# Nanobody design against Bacteroidales RsfS

The starting design is a 114-residue nanobody (VHH) that meets the ribosomal silencing factor RsfS from Bacteroidales with all three CDRs and some framework. Structures and binding outcomes here are computed predictions, not assay measurements.

Target sequence: MVVKKIENKLSQIMVEIAIKGMQDKKAKDITTIDLRNVEGSLFDYYVICTGNSPSHVDTISEAVDLEIKKSTGINPKKVEGLQNCQWVLLDYFDVIVHVMLEETRDFYKIEQMWKDAPQKHLENIE

Starting sequence: QVQLVESGGGLVQAEGSLRLSCLVSGDLFGRGLLGWYRQAPGKQREFVARILADILISYADSVRGRFTISKDNSKKTLYLQMGSLQPEDTAVYYCRLTREDSYWGQGTQVTVSS

Here is the predicted structure of the unmutated complex.
Amino acid sequence: MVVKKIENKLSQIMVEIAIKGMQDKKAKDITTIDLRNVEGSLFDYYVICTGNSPSHVDTISEAVDLEIKKSTGINPKKVEGLQNCQWVLLDYFDVIVHVMLEETRDFYKIEQMWKDAPQKHLENIE
Amino acid sequence: QVQLVESGGGLVQAEGSLRLSCLVSGDLFGRGLLGWYRQAPGKQREFVARILADILISYADSVRGRFTISKDNSKKTLYLQMGSLQPEDTAVYYCRLTREDSYWGQGTQVTVSS
């Protein structure tokens, strides 16, 4: 009984910390995808947001990294896409953070790839 | 129109190796979640491996360490390198591309003899 809540606590906490970093830098269209029931998934969650320029994508990505480091001491296992910042991926083992330009997000349509998994779409902050 | 064509299946002895190929026609190869699934006689189709953007790779536990998924973007071809094959790997193998919809190939038979 208690084990179920404890079992998922770290990855759920990391999702909320990532969202805070995204919101602090005014990322748009923040979406979470719960992958825990997807066959073969190594990850618990995707957290996806949109930046309006490569420099904004870079800024959001840095904020997420710093916020997670500050709150948990955890560094990403892997970071991809920093060279052009059209799509930055931060791999936190159970949680994958995607910070994308709008056109790149529309190109891949990650949410549609996982449309059968539970998703939450957060309202944008002014 | 997206079409997927698997090839490379066949009969192989246990502990052997085989490489499957999946040629993807159309513009979605670089934009989709690509994967391999398999279906043994009398069983449901099961996940084998998937790859997104050359970096997000997953494997079913039953094949981890023995199978390797990869792709060649210039040839629009998805691969599955299968090593240390066992009779329980016998199945029809399907490639899949997923975006808004899922697209499947017709399958290629892999038979592993003891």

Numbering is sequential along each chain, not by an antibody scheme.

In CDR1, R31 lies against target F107, and L33 against target M113 and W114. Framework F47 covers target loop residues E39 and G40, with the binder's E46 near the like-charged E39. In CDR2, R50 hydrogen-bonds to the backbone of target E39 and rests on W114, while L52, A53, I55 and L56 cover target E80, W87, L89 and M113. In CDR3, R99 and E100 reach the target stretch from F107 to K115.

Each trial modifies the baseline, meaning the best design so far.

## Trial 1: G30D/R99H

G30D/R99H appears to favor predicted binding. Binder R99 hydrogen-bonds to the backbone of target F107 but puts a positive charge beside target K109. The largely neutral H99 keeps the bond and the K109 contact, plausibly with less repulsion. Position 30 only grazes target F107 and Y108 either way. Neither change is isolated, and both enter the baseline.

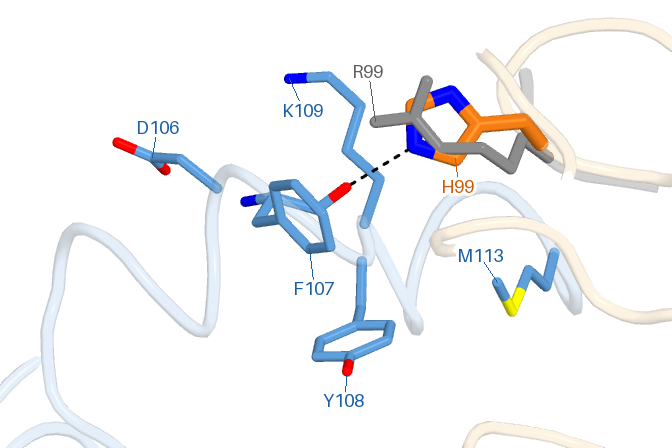
R99H near target F107, Y108 and K109, with the old side chain gray, the new one orange and target residues blue. Here and below, any dashes link polar atoms that lie close in one sampled model; some don't hold up in repeat predictions, and the text doesn't count them.

## Trial 2: D54E

D54E against the baseline is roughly a tie in predicted binding. Glutamate keeps the charge and adds length, but neither residue makes lasting contact with the target. The baseline keeps D54.

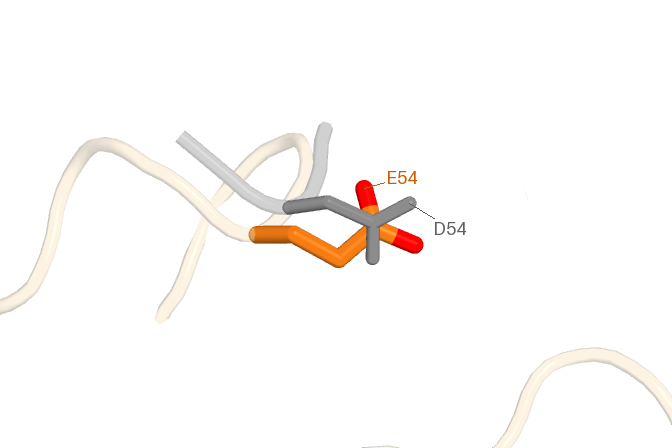
D54E, with no target residue near enough to draw.

## Trial 3: A53I/I55A

With A53I/I55A, predicted binding improves. Binder A53 touches target W87 and Y108, whereas the larger I53 rests on W87 alone. Trimming I55 to alanine leaves it only brushing target E80 and L89. The pair may help by moving hydrophobic bulk from an acidic side chain to an aromatic ring. Both changes are carried forward.

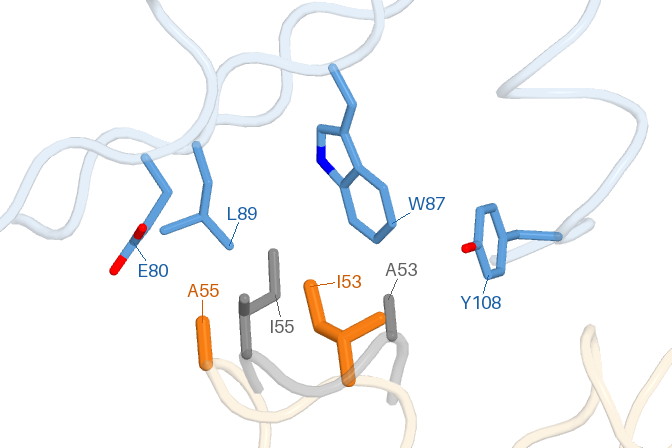
A53I/I55A with target E80, W87, L89 and Y108.

## Trial 4: L56P/D101Y

L56P/D101Y greatly weakens predicted binding. In the baseline, L56 nestles against target strand residues W87 and L89, while D101 skims target K115. The variant cannot be placed reliably. Proline shortens a hydrophobic contact and constrains the backbone, but the tyrosine may also contribute. Both are dropped.

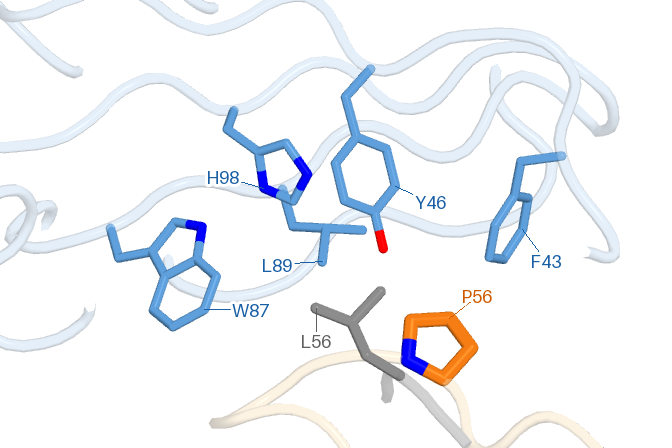
L56P laid onto the earlier design's pose, near target W87 and L89.

## Trial 5: L56F

Following L56F, predicted binding is sharply reduced, and no dependable binding mode emerges. Phenylalanine is hydrophobic like leucine, but larger and flat, so the site by target W87 and L89 seems to select for shape. L56 stays.

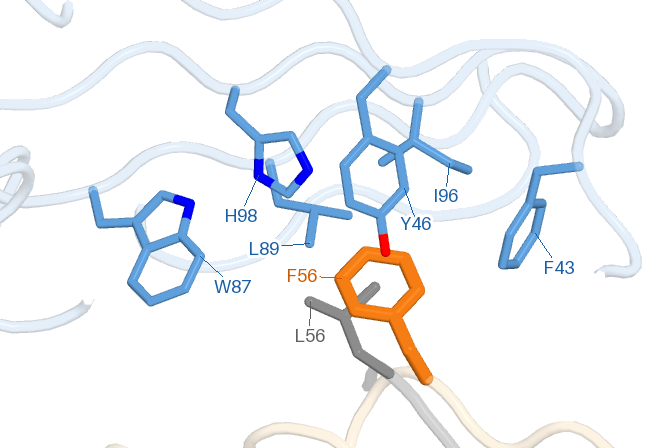
L56F with target F43, Y46, W87 and L89.

## Trial 6: H99N

H99N is computed to bind much more weakly. Binder H99 hydrogen-bonds to the backbone of target F107 and Y108 and leans on K109. N99 trades these for a main-chain hydrogen bond with target M113. Binder L52 also loses target Y108, and L56 loses target W87. Asparagine may be too small to anchor CDR3 here, and H99 stays.

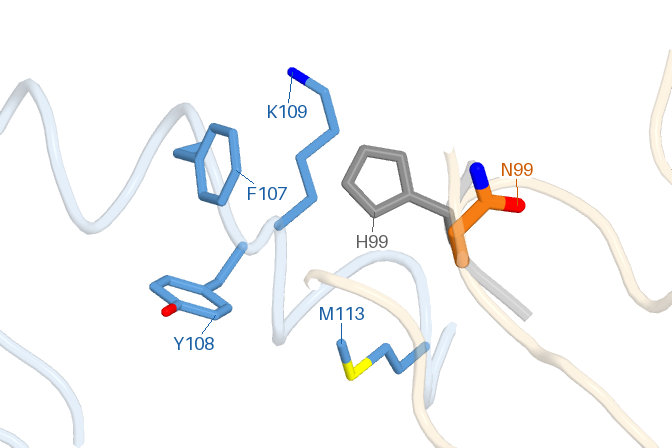
H99N with target F107, Y108, K109 and M113.

## Trial 7: L56I

L56I appears strongly unfavorable to predicted binding. I56 keeps target L89 but exchanges W87 for F43. Binder R31 gains target Y108, I53 gains target L82 and Y108, and L52 loses Y108. Isoleucine matches leucine in size but branches closer to the backbone, again suggesting a need for leucine's shape. L56 is retained.

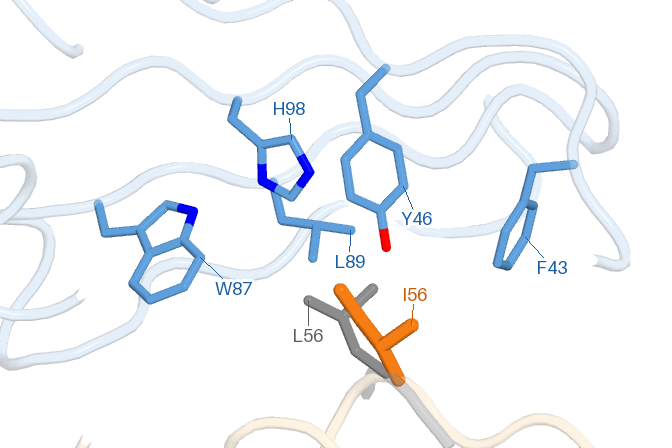
L56I with target F43, W87 and L89.

## Trial 8: G32L/Y59R

Against G32L/Y59R, the baseline has a large predicted advantage. Binder G32 and Y59 only graze target M113 and G40, respectively, yet the variant finds no reliable placement. Leucine might crowd the interface or distort CDR1, but the contacts do not establish a cause. Neither change is kept.

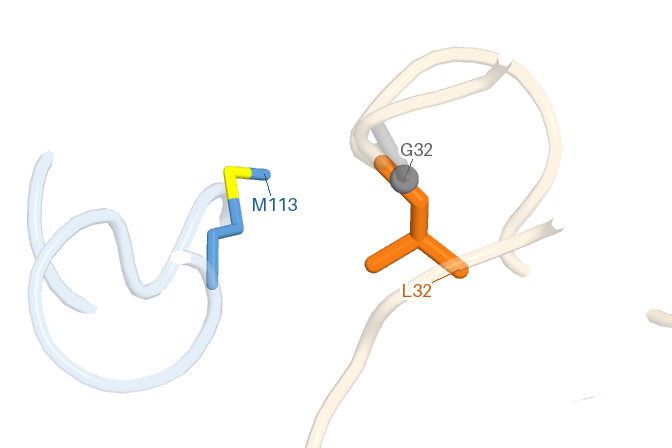
G32L laid onto the earlier design's pose, beside target M113.

## Trial 9: L52T/S58M

With L52T/S58M, predicted binding weakens greatly. Binder L52 spans target Y108 and M113, while S58 sits lightly by target G40 and L42. The variant's position is too uncertain to assign contacts. Threonine offers less hydrophobic surface and methionine adds bulk, so either could be responsible. Both are discarded.

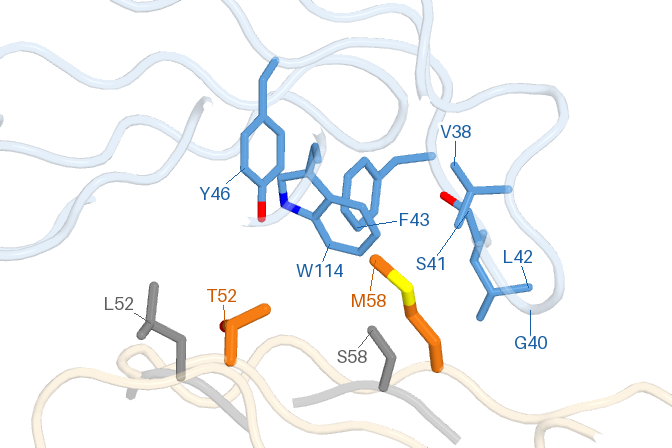
L52T/S58M with target G40, S41, L42 and F43.

## Trial 10: I57Y/Y59N

I57Y/Y59N leaves predicted binding about unchanged. Binder positions 57 and 59 still just skim target L42 and G40. Between them, S58 gains a hydrogen bond to the G40 backbone and contact with L42, while binder E100 loses a salt bridge to target K109. These effects may cancel, and the baseline stands.

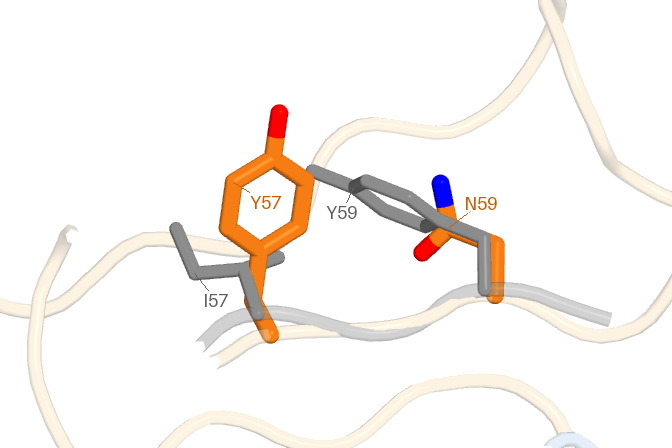
I57Y/Y59N, with no target residue within drawing range.

## Trial 11: D54E

Following D54E, predicted binding is enhanced. Position 54 still makes no persistent target contact, though binder H99 now rests against target Y108. Unlike in trial 2, the neighbors are I53 and A55, so an indirect effect on the loop is possible, but the contacts give no clear explanation. E54 joins the baseline.

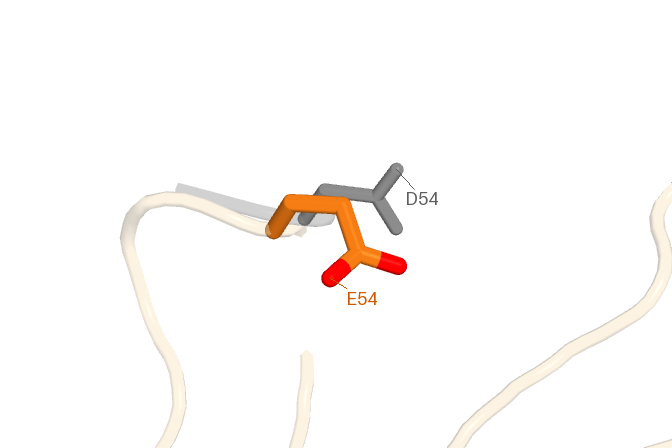
D54E, with no target residue close enough to show.

## Trial 12: L56F/Y59F

The computed result for L56F/Y59F is much weaker binding. F56 keeps target L89 but swaps W87 for Y46. Binder position 59 shifts its faint contact from target G40 to L42, and I53 gains target Y108. Given trial 5, L56F is the likelier cause. Neither change is adopted.

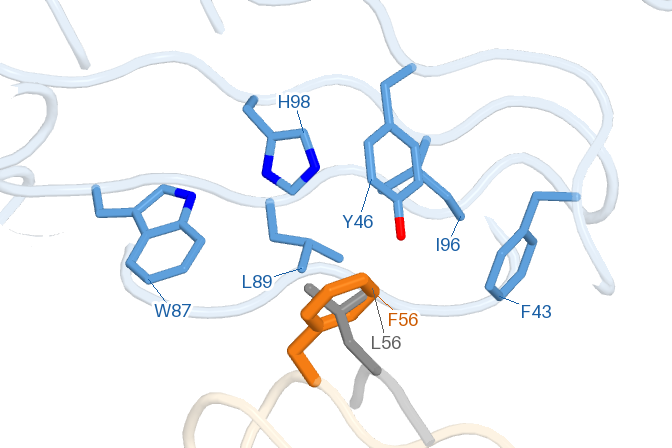
L56F with target Y46, W87 and L89.

## Trial 13: R31K/R50Q

R31K/R50Q seems unfavorable to predicted binding. Binder K31 keeps arginine's contact with target F107. The shorter, neutral Q50 loses the hydrogen bond to the target E39 backbone and hardly reaches W114. Binder H99 loses target Y108, and binder E46 moves away from target E39. Position 50 shows the clearer loss, but is not isolated. Both arginines stay.

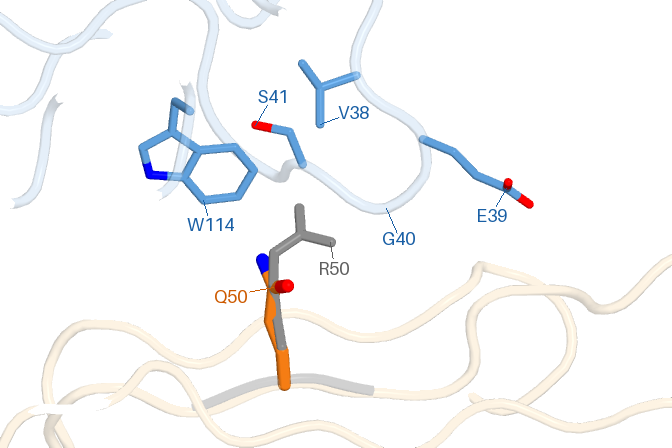
R50Q with target E39, G40 and W114.

## Trial 14: R31Y/H99E

Comparing R31Y/H99E with the baseline, predicted binding heavily favors the baseline. Binder R31 and H99 both engage target F107, with H99 also against Y108 and K109. The variant has no trustworthy placement. Glutamate might seem to suit K109, but it cannot ordinarily donate a hydrogen bond to a backbone carbonyl. The tyrosine's share is unknown, and both are dropped.

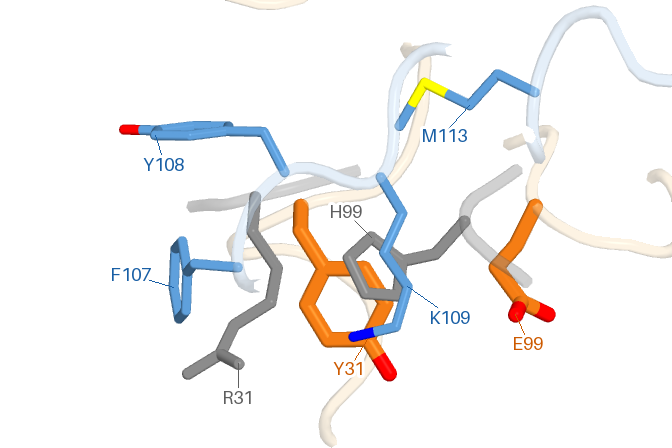
R31Y/H99E with target F107, Y108 and K109.

## Trial 15: R50F

With R50F, predicted binding weakens sharply. Binder F50 still lies against target W114 but cannot hydrogen-bond through its side chain to the E39 backbone. Covering the tryptophan seems insufficient without arginine's long, charged donor group. R50 stays.

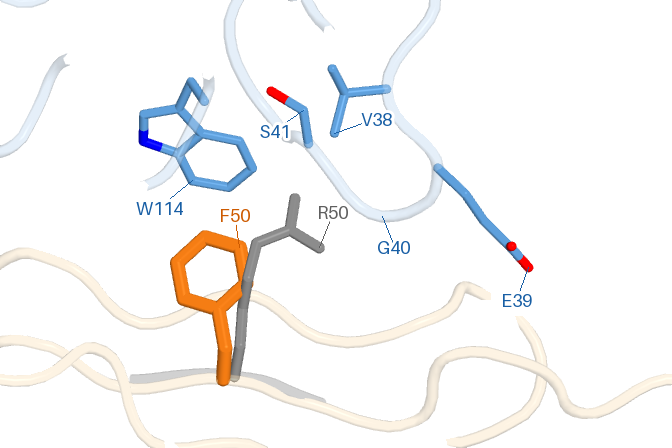
R50F with target E39, G40 and W114.

## Trial 16: R50K/L52M

R50K/L52M severely weakens predicted binding. Binder R50 links target E39 and W114, and L52 links target Y108 and M113, but the variant cannot be positioned with confidence. Lysine keeps the charge without arginine's flat guanidinium, and methionine is hydrophobic but unbranched. At least one distinction apparently matters, and neither change is kept.

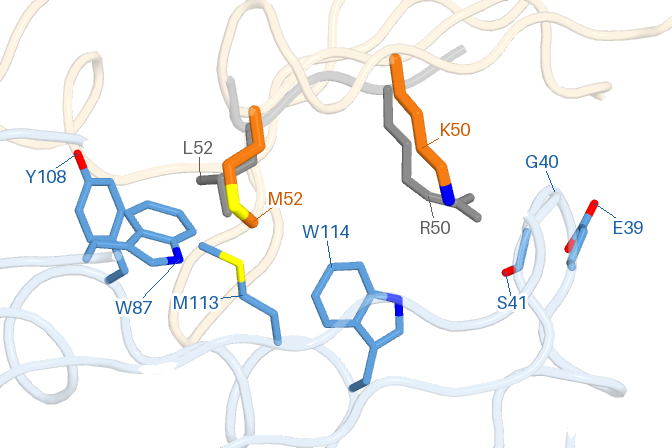
R50K/L52M with target E39, Y108, M113 and W114.

## Trial 17: R31K/I53V

Following R31K/I53V, predicted binding is reduced. Binder K31 still meets target F107, and the smaller V53 keeps target W87 while adding Y108. As in trial 13, binder H99 loses Y108 and binder E46 leaves target E39. That repetition implicates the shared R31K without isolating it. The baseline is unchanged.

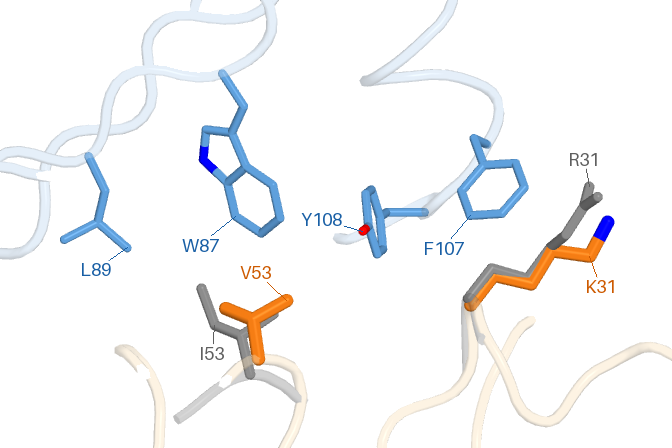
R31K/I53V with target W87, F107 and Y108.

## Trial 18: I53M

I53M is computed to give far weaker binding. Binder M53 keeps target W87 and extends to L82, while R31 gains target Y108. However, binder L52 loses Y108 and L56 loses W87. The longer side chain may displace its CDR2 neighbors. I53 stays.

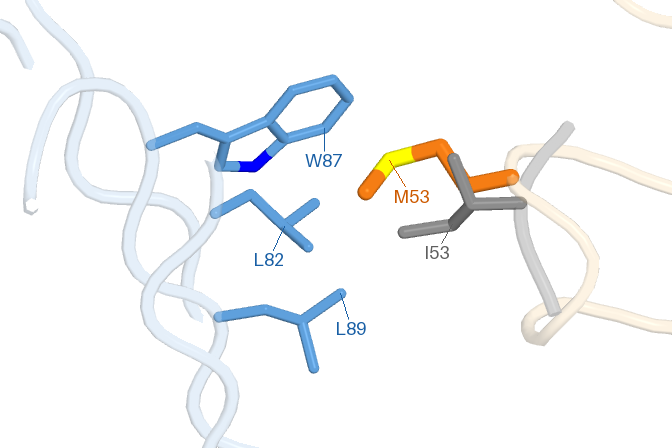
I53M with target L82, W87 and L89.

## Trial 19: D30G/H99N

D30G/H99N appears highly unfavorable to predicted binding. Binder position 30 remains marginal to target F107 and Y108. N99 gives up the target F107 hydrogen bond and the Y108 and K109 contacts, only brushing Q112 and M113. Target W87 passes from binder L56 to L52. Trial 6 suggests H99N could account for the loss. Both changes are dropped.

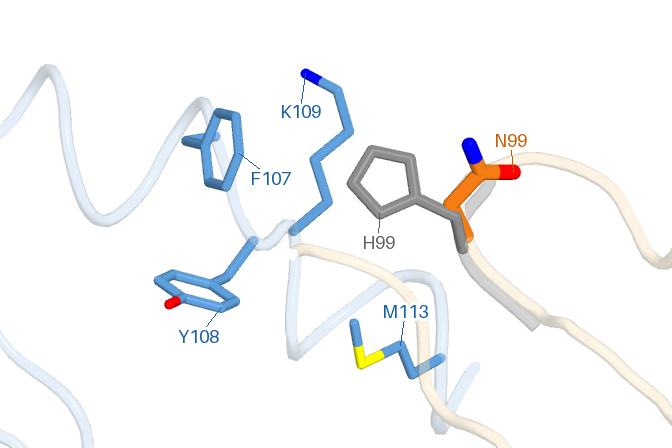
H99N with target F107, Y108, K109 and M113.

## Final design

The best design comes from trial 11 and carries G30D/A53I/D54E/I55A/R99H. Its predicted binding is far better than the start's, with moderate confidence in the modelled interface.

Final sequence: QVQLVESGGGLVQAEGSLRLSCLVSGDLFDRGLLGWYRQAPGKQREFVARILIEALISYADSVRGRFTISKDNSKKTLYLQMGSLQPEDTAVYYCRLTHEDSYWGQGTQVTVSS

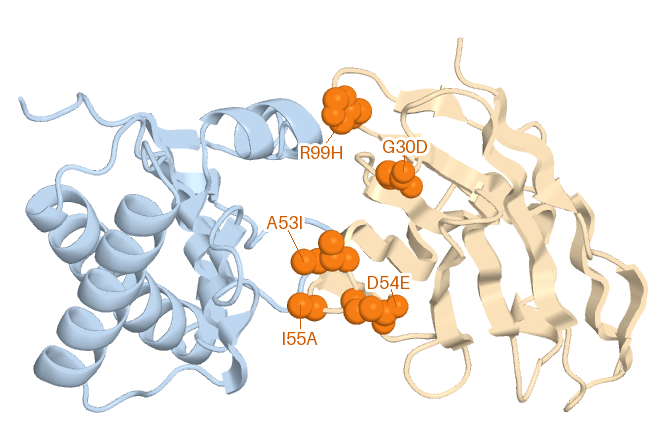
The final complex, with the target pale blue, the binder pale orange and side chains that differ from the start as orange spheres.

## What this target wants

The predictions favor compact aliphatic side chains of specific shape against target W87 and L89: leucine at binder position 56 and isoleucine at 53. Phenylalanine or isoleucine at 56 and methionine at 53 are each predicted to be very costly.

They also favor side chains that both hydrogen-bond to the target backbone and cover nearby residues. Binder R50 does this at target E39 and W114. Binder H99 does it at target F107, Y108 and K109 without a full positive charge beside the lysine. Avoid phenylalanine at 50 and asparagine at 99.

Binder R31 on target F107 and L52 on target Y108 and M113 look worth keeping, though both are changed only in pairs. Binder L33, F47 and E100 supply further contacts but are untested. Peripheral positions 57 and 59 tolerate one paired replacement, and the predicted preference for E54 appears only after A53I/I55A. Overall, the predictions favor preserving these central contacts over adding new ones that displace them.